Q: The target is a DUF5071 domain-containing protein from Gammaproteobacteria, with this sequence: MRIIPNSKSDDEACENLSRVTDAEIIPYIYELLEWLQDINWPVAQHVAERLSKLGLELVEPILVVLNGTDEVWKYWIVSHLLYMVNDQVYQSLELKLRRMKSQPTQSEIKEEVYEAVCELLYTQKQV

The starting design is a 65-residue minibinder: MGFTEEEIRILVGFMARGLKTALRFPGEEKPAPDVAELKYAFHSNGYNATDEDIRIIKEEAKKRV

A model of the two together, with the target as the first chain:
Amino acid sequence: MRIIPNSKSDDEACENLSRVTDAEIIPYIYELLEWLQDINWPVAQHVAERLSKLGLELVEPILVVLNGTDEVWKYWIVSHLLYMVNDQVYQSLELKLRRMKSQPTQSEIKEEVYEAVCELLYTQKQV
Amino acid sequence: MGFTEEEIRILVGFMARGLKTALRFPGEEKPAPDVAELKYAFHSNGYNATDEDIRIIKEEAKKRV
Repeated sequence: MRIIPNSKSDDEACENLSRVTDAEIIPYIYELLEWLQDINWPVAQHVAERLSKLGLELVEPILVVLNGTDEVWKYWIVSHLLYMVNDQVYQSLELKLRRMKSQPTQSEIKEEVYEAVCELLYTQKQV
Repeated sequence: MGFTEEEIRILVGFMARGLKTALRFPGEEKPAPDVAELKYAFHSNGYNATDEDIRIIKEEAKKRV
């Protein structure tokens, strides 16, 4: 059963993602995150929604992206996926997010990742 | 278009980022969304864009890539 999209409009993979267990998805989290490199792809909303239901298994793959060099990918993760994840996952990423706010790279500022991180931290700051 | 100036800026940014992503994958395995796909995505986010709105926003986004 195919759960990793093979195109931007792979409806079969999206349907299969909704029917499989978390355990079946966990080995492929990084590959699924690659389909968030443009949130406007038809598959991206479904992939983000399915990933957002996972637990702490999300943390390390997301950190790999946030520590990388693809600023557009970081932007979509911060501005979309991270608003959807559970509190435990968000809290596990918060230290990295605060470092991105306090020590942004020039590229992160230019590509508006810095702005997205600031907005996320402001919006999710409850209590 | 029936969007505010700020909404136009946001939508232009969304589309410009998509164009930049498409350029990073020269094999065309992850091409930019077409007009219908963008309209659907914007509509899903609460932006009722016409096909013409999408074309106008895309032309502005190309200037920023």

What is the site like?

A: It combines the target's aromatic W35, W41, Y75 and W76 with polar loop residues such as K8, D38 and N40 and the acidic E111, E112 and E115. Every structure and effect on binding here comes from computation, not experiment.

Q: Round 1 puts the mutations F14Y and R24N in the binder's first helix. The start has no reliable pose, so the old contacts are unknown. What happens to binding?

A: It is predicted to deteriorate, so the start remains the working design. The variant cannot be placed reliably either, leaving no contacts to explain the decline.

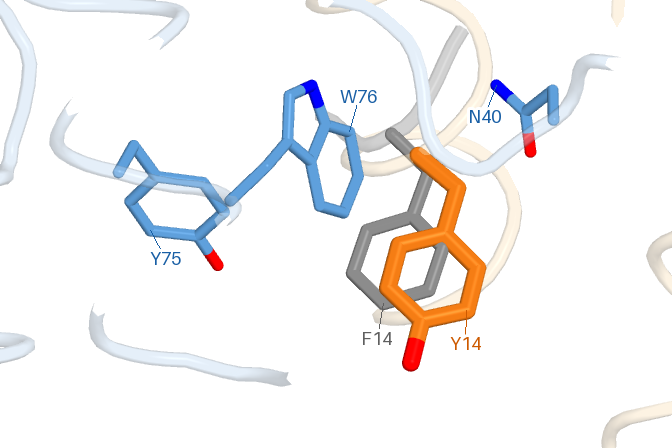
F14Y is shown with target N40, Y75 and W76, with the old side chain gray, the new one orange and target residues blue. The close-ups each come from a single predicted structure, whose polar contacts are dashed; only those that persist from model to model count as bonds in the text.

Q: Round 2 tries P31S in the binder's loop, where the proline's contacts are likewise unknown. Does it reduce affinity?

A: No, predicted affinity increases, and P31S is kept. The serine hydrogen-bonds to target K8, and its backbone to target W41. Proline has neither a hydroxyl nor a backbone NH, which may explain the gain.

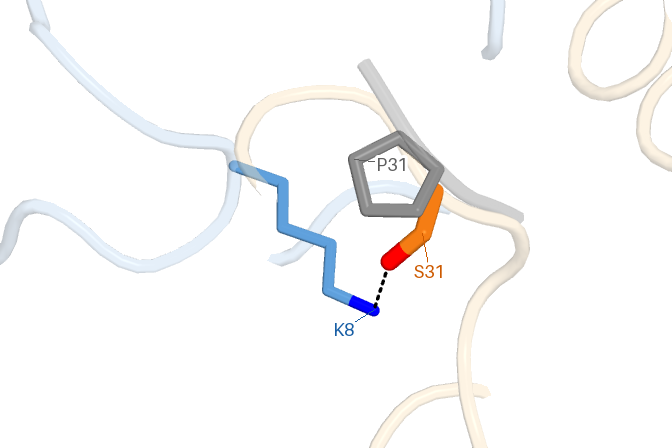
P31S is shown with target K8.

Q: Round 3 pairs G18S in the first helix with S44N in the second. The glycine grazes target D38, and the old serine has no consistent partner. What would you anticipate?

A: A large predicted improvement, and both mutations join the working design. Binder S18 hydrogen-bonds to target D38 and N40, while binder N44 only brushes target Q45, and binder T21 stops resting against target D38. The new hydrogen bonds plausibly help, but neither mutation is tested alone.

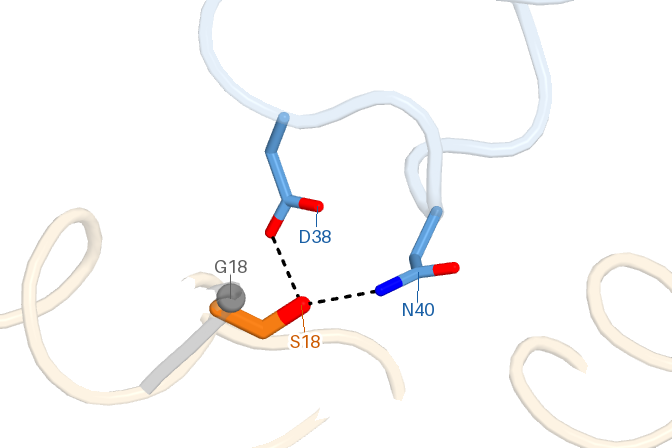
G18S is shown with target D38 and N40.

Q: Round 4 combines R9I in the first helix with E29D in the loop. The arginine forms salt bridges with target E112 and E115; the glutamate lies against target S7 and shares a backbone hydrogen bond with target K8. What is the net effect?

A: A large net loss in computed binding, so neither is kept. The isoleucine finds no lasting partner, while the aspartate preserves the glutamate's contacts, and binder F25 and K30 both gain contact with target Q37. The missing salt bridges are conspicuous, but either new side chain could be at fault for other reasons.

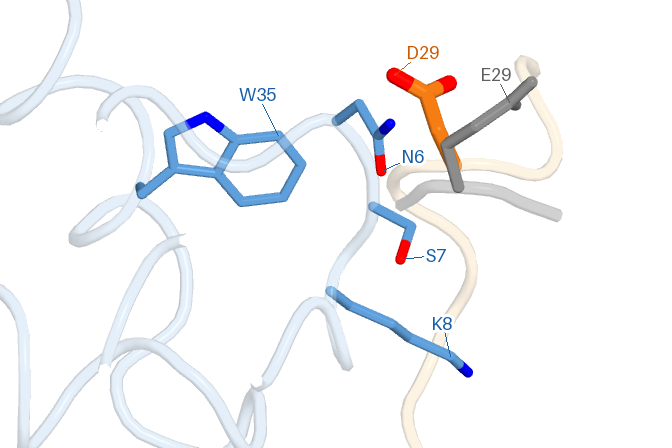
E29D is shown with target N6, S7, K8 and W35.

Q: Round 5 makes F25G in the loop, where the phenylalanine only skims target Q37 and W41. Is that harmful or helpful?

A: Very harmful, the prediction suggests, and it is dropped. The variant has no dependable pose. Such light contacts hardly explain the loss; perhaps the ring supports the loop's shape and glycine leaves it too flexible.

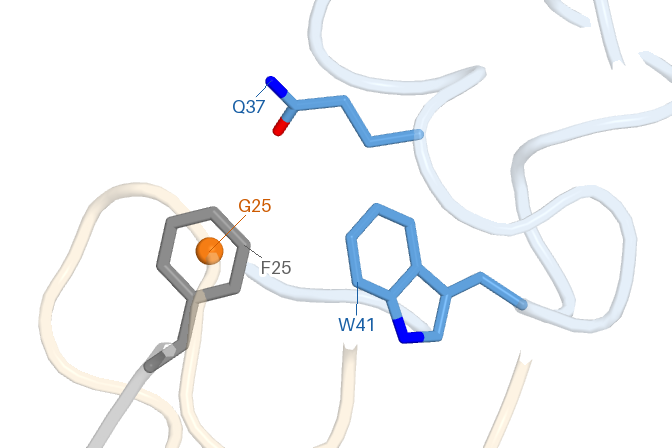
F25G is overlaid on the working design's pose, with target Q37 and W41.

Q: Round 6 tries N45F in the second helix, replacing an asparagine that hydrogen-bonds to target H80. Would the binder lose its grip?

A: No, its modelled grip stays about the same, and the mutation is not adopted. The ring settles against target I39 and H80, while binder R64 loses a salt bridge to target E112. New packing may offset the lost polar contacts.

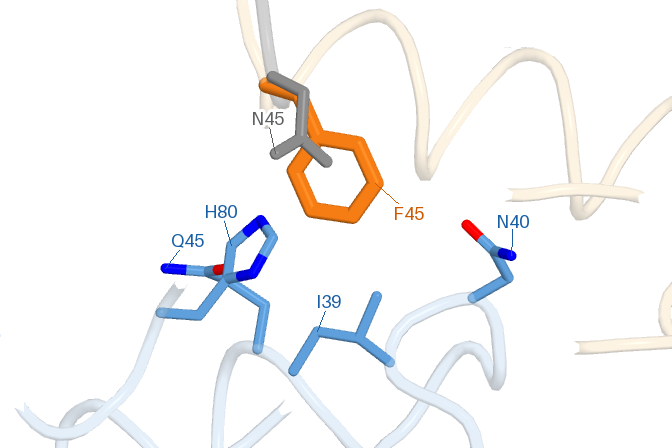
N45F is shown with target I39, N40, Q45 and H80.

Q: Round 7 brings T21R in the first helix and S31E in the loop. The threonine hydrogen-bonds to the backbone of target Q37 and leans on target W41; the serine bonds to target K8 and W41. What happens to binding?

A: It is expected to deteriorate sharply, and both are discarded. No trustworthy pose emerges. Long, charged side chains may not fit where small hydroxyl-bearing ones sit, though the blame cannot be divided.

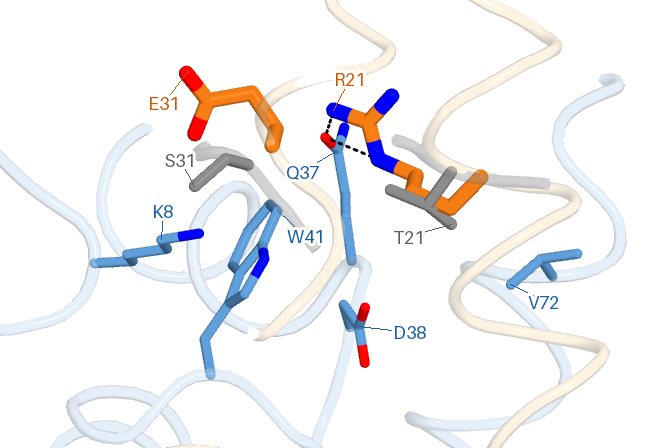
T21R and S31E are shown with target K8, Q37, D38, W41 and V72.

Q: Round 8 couples R9K with N45F, changing the arginine paired with target E112 and E115 and the asparagine bonded to target H80. Does affinity fall?

A: No, predicted affinity seems steady, and the working design stands. The lysine holds no stable contact, the new ring again meets target I39 and H80, and binder F25 gains packing against target Q37. Since N45F alone is neutral, the arginine's salt bridges look dispensable, and their loss alone probably does not explain round 4.

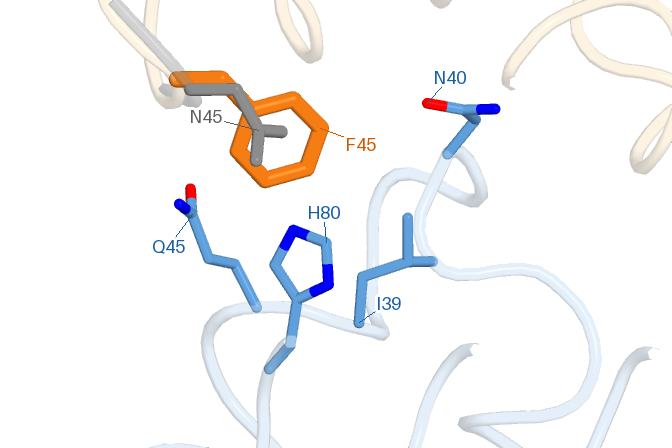
N45F is shown with target I39, N40, Q45 and H80.

Q: Round 9 makes P33L in the loop, where the proline rests against target N40 and W41. What outcome would you expect?

A: A steep decline in predicted binding, so the proline stays. The variant cannot be positioned with confidence. Proline's compact, rigid ring may hold the loop in a shape that leucine cannot maintain.

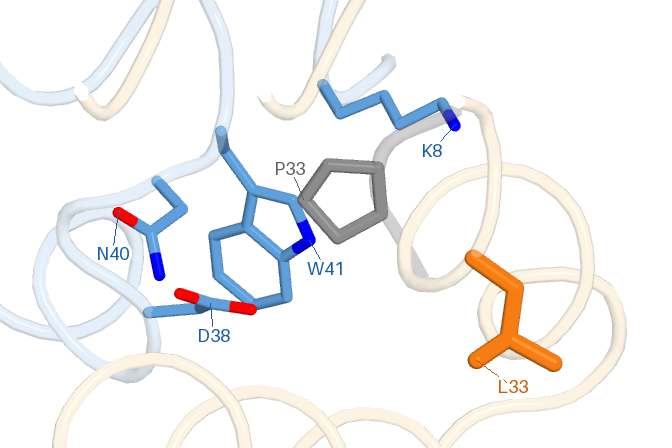
P33L is overlaid on the working design's pose, with target K8, D38, N40 and W41.

Q: Round 10 takes R24N alone, replacing a first-helix arginine that forms a salt bridge with target D70. What is the net effect?

A: Essentially none is predicted, and the arginine remains. The asparagine has no regular partner, while binder F25 gains packing against target Q37. The salt bridge seems to contribute little.

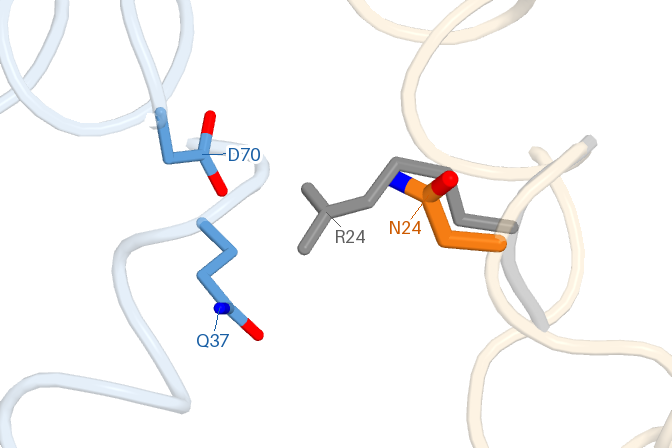
R24N is shown with target Q37 and D70.

Q: Round 11 joins T21V in the first helix to K30I in the loop. The threonine contacts target Q37 and W41, and the lysine lies along target W35 and W41. Harmful or helpful?

A: Very harmful in the prediction, so neither is retained. There is no credible pose. Valine matches threonine's size but lacks its hydroxyl, and branched isoleucine may fit the tryptophans less well than flexible lysine. Either could be responsible.

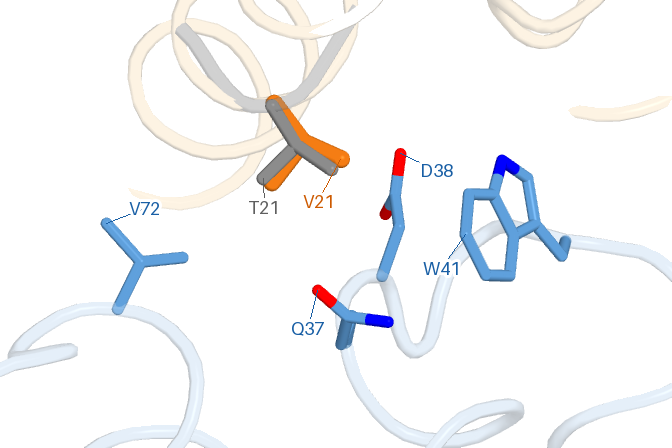
T21V is shown with target Q37, D38, W41 and V72.

Q: Round 12 tries F14S in the first helix. The phenylalanine presses against target W76, and its backbone hydrogen-bonds to target N40. Would this variant lose its grip?

A: No, its grip is predicted to tighten, and F14S enters the working design. Serine keeps both contacts and adds a side-chain hydrogen bond to target N40. That bond, or the reduced bulk, may outweigh two losses: binder P33's packing against target W41 and binder N45's bond to target H80.

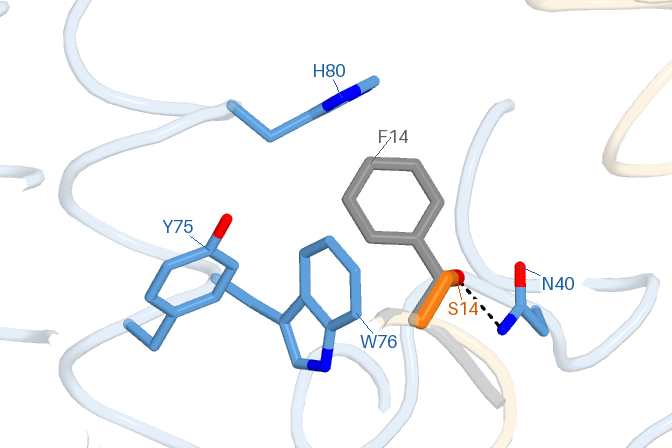
F14S is shown with target N40, Y75, W76 and H80.

Q: Round 13 introduces A41Y in the second helix, where the alanine sits against target N40. What happens to binding?

A: It is predicted to deteriorate greatly, so the alanine stays. Tyrosine still touches target N40, and binder P33 regains target W41, but binder S14 loses target W76. The large ring probably shifts a close fit.

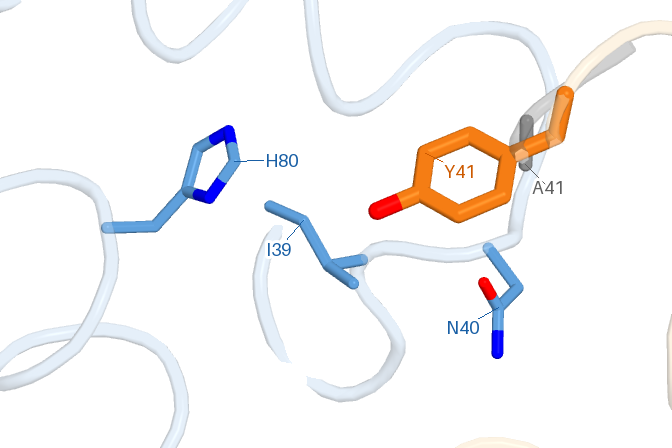
A41Y is shown with target I39, N40 and H80.

Q: Round 14 combines R17Y in the first helix with Y40V in the second. The arginine lies across target V72, Y75 and W76 and forms a salt bridge with target E112; the old tyrosine just reaches target P42. Does affinity drop?

A: Yes, computed affinity falls steeply, and both are left behind. No reliable pose remains. Losing arginine's combination of packing and charge is a plausible cause, but Y40V could also matter.

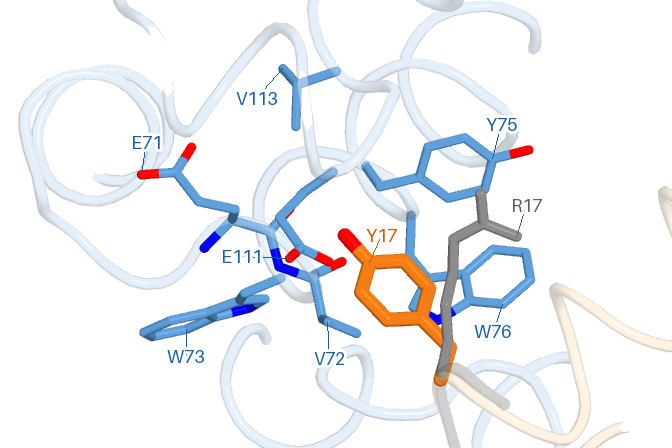
R17Y is overlaid on the working design's pose, with target residues including V72, Y75, W76 and E111.

Q: Round 15 makes A41S, again changing the second-helix alanine beside target N40. What would you anticipate?

A: Essentially no change in predicted binding, and it is not carried forward. The serine both touches and hydrogen-bonds to target N40, but binder S14 loses its backbone bond to that residue. A small side chain seems to fit, trading one bond for another.

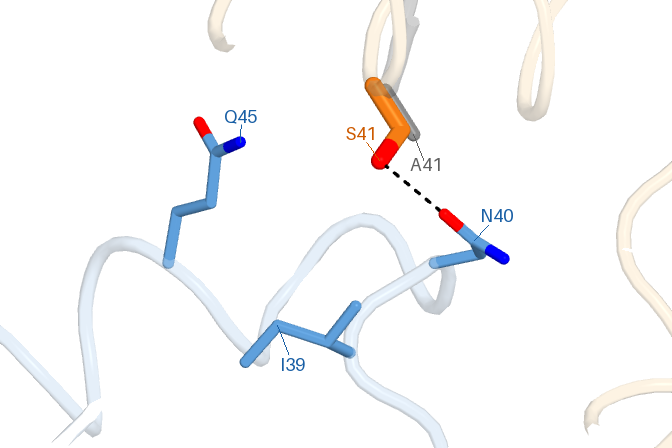
A41S is shown with target I39, N40 and Q45.

Q: Round 16 tries R24T, at the first-helix arginine paired with target D70. What is the net effect?

A: Modelled binding stays about level, so the working design is unchanged. Threonine makes no persistent contact, and binder F25 picks up packing against target Q37. As with R24N, the salt bridge appears optional.

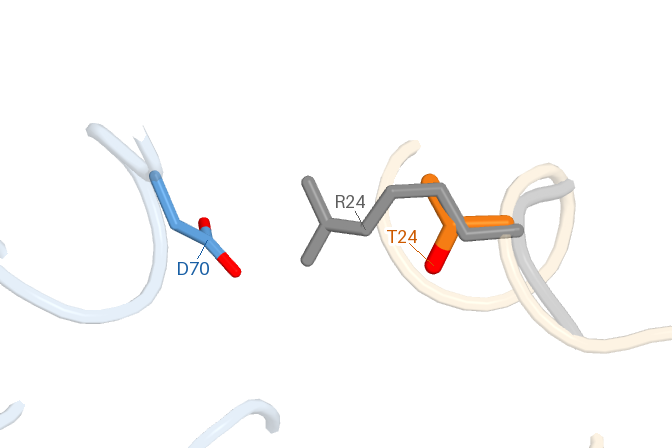
R24T is shown with target D70.

Q: Round 17 makes E29Q in the loop, where the glutamate touches target S7 and bonds backbone to backbone with target K8. Is it harmful or helpful?

A: Neither, by the prediction, and the glutamate stays. Glutamine preserves both contacts, suggesting that the negative charge is unnecessary here.

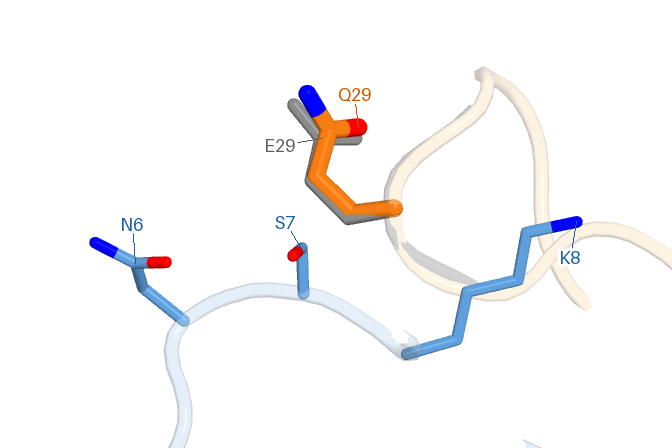
E29Q is shown with target N6, S7 and K8.

Q: Which design comes out best overall?

A: The one carrying F14S, G18S, P31S and S44N. It has a confidently modelled interface and is predicted to bind far better than the start: MGFTEEEIRILVGSMARSLKTALRFPGEEKSAPDVAELKYAFHNNGYNATDEDIRIIKEEAKKRV

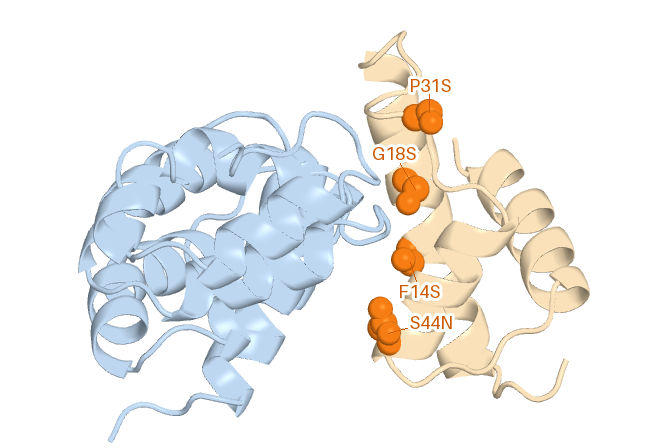
The final complex is shown with the target pale blue, the binder pale orange and side chains that differ from the start as orange spheres.

Q: What does this target want from a binder?

A: The predictions favor small hydrogen-bonding side chains facing the target's stretch from Q37 to W41. Binder S14 and S18 converge on target N40, with the latter also bonding to target D38. Binder T21 reaches the backbone of target Q37, and binder S31 links target K8 and W41.

Around them, binder R17 spans target V72, Y75 and W76 while pairing with target E112, binder K30 lies against target W35 and W41, and binder E37 pairs with target K8. The individual worth of these three, like that of binder S18 and T21, is inferred from contacts or paired mutations.

In the binder, the predictions also favor keeping F25 and P33 in the loop and alanine or serine at position 41, whereas the charges at 24 and 29 seem negotiable. They argue against a bulky ring at 41, glycine at 25 and leucine at 33 and, less certainly, against long, charged replacements for the hydroxyl residues at 21 and 31.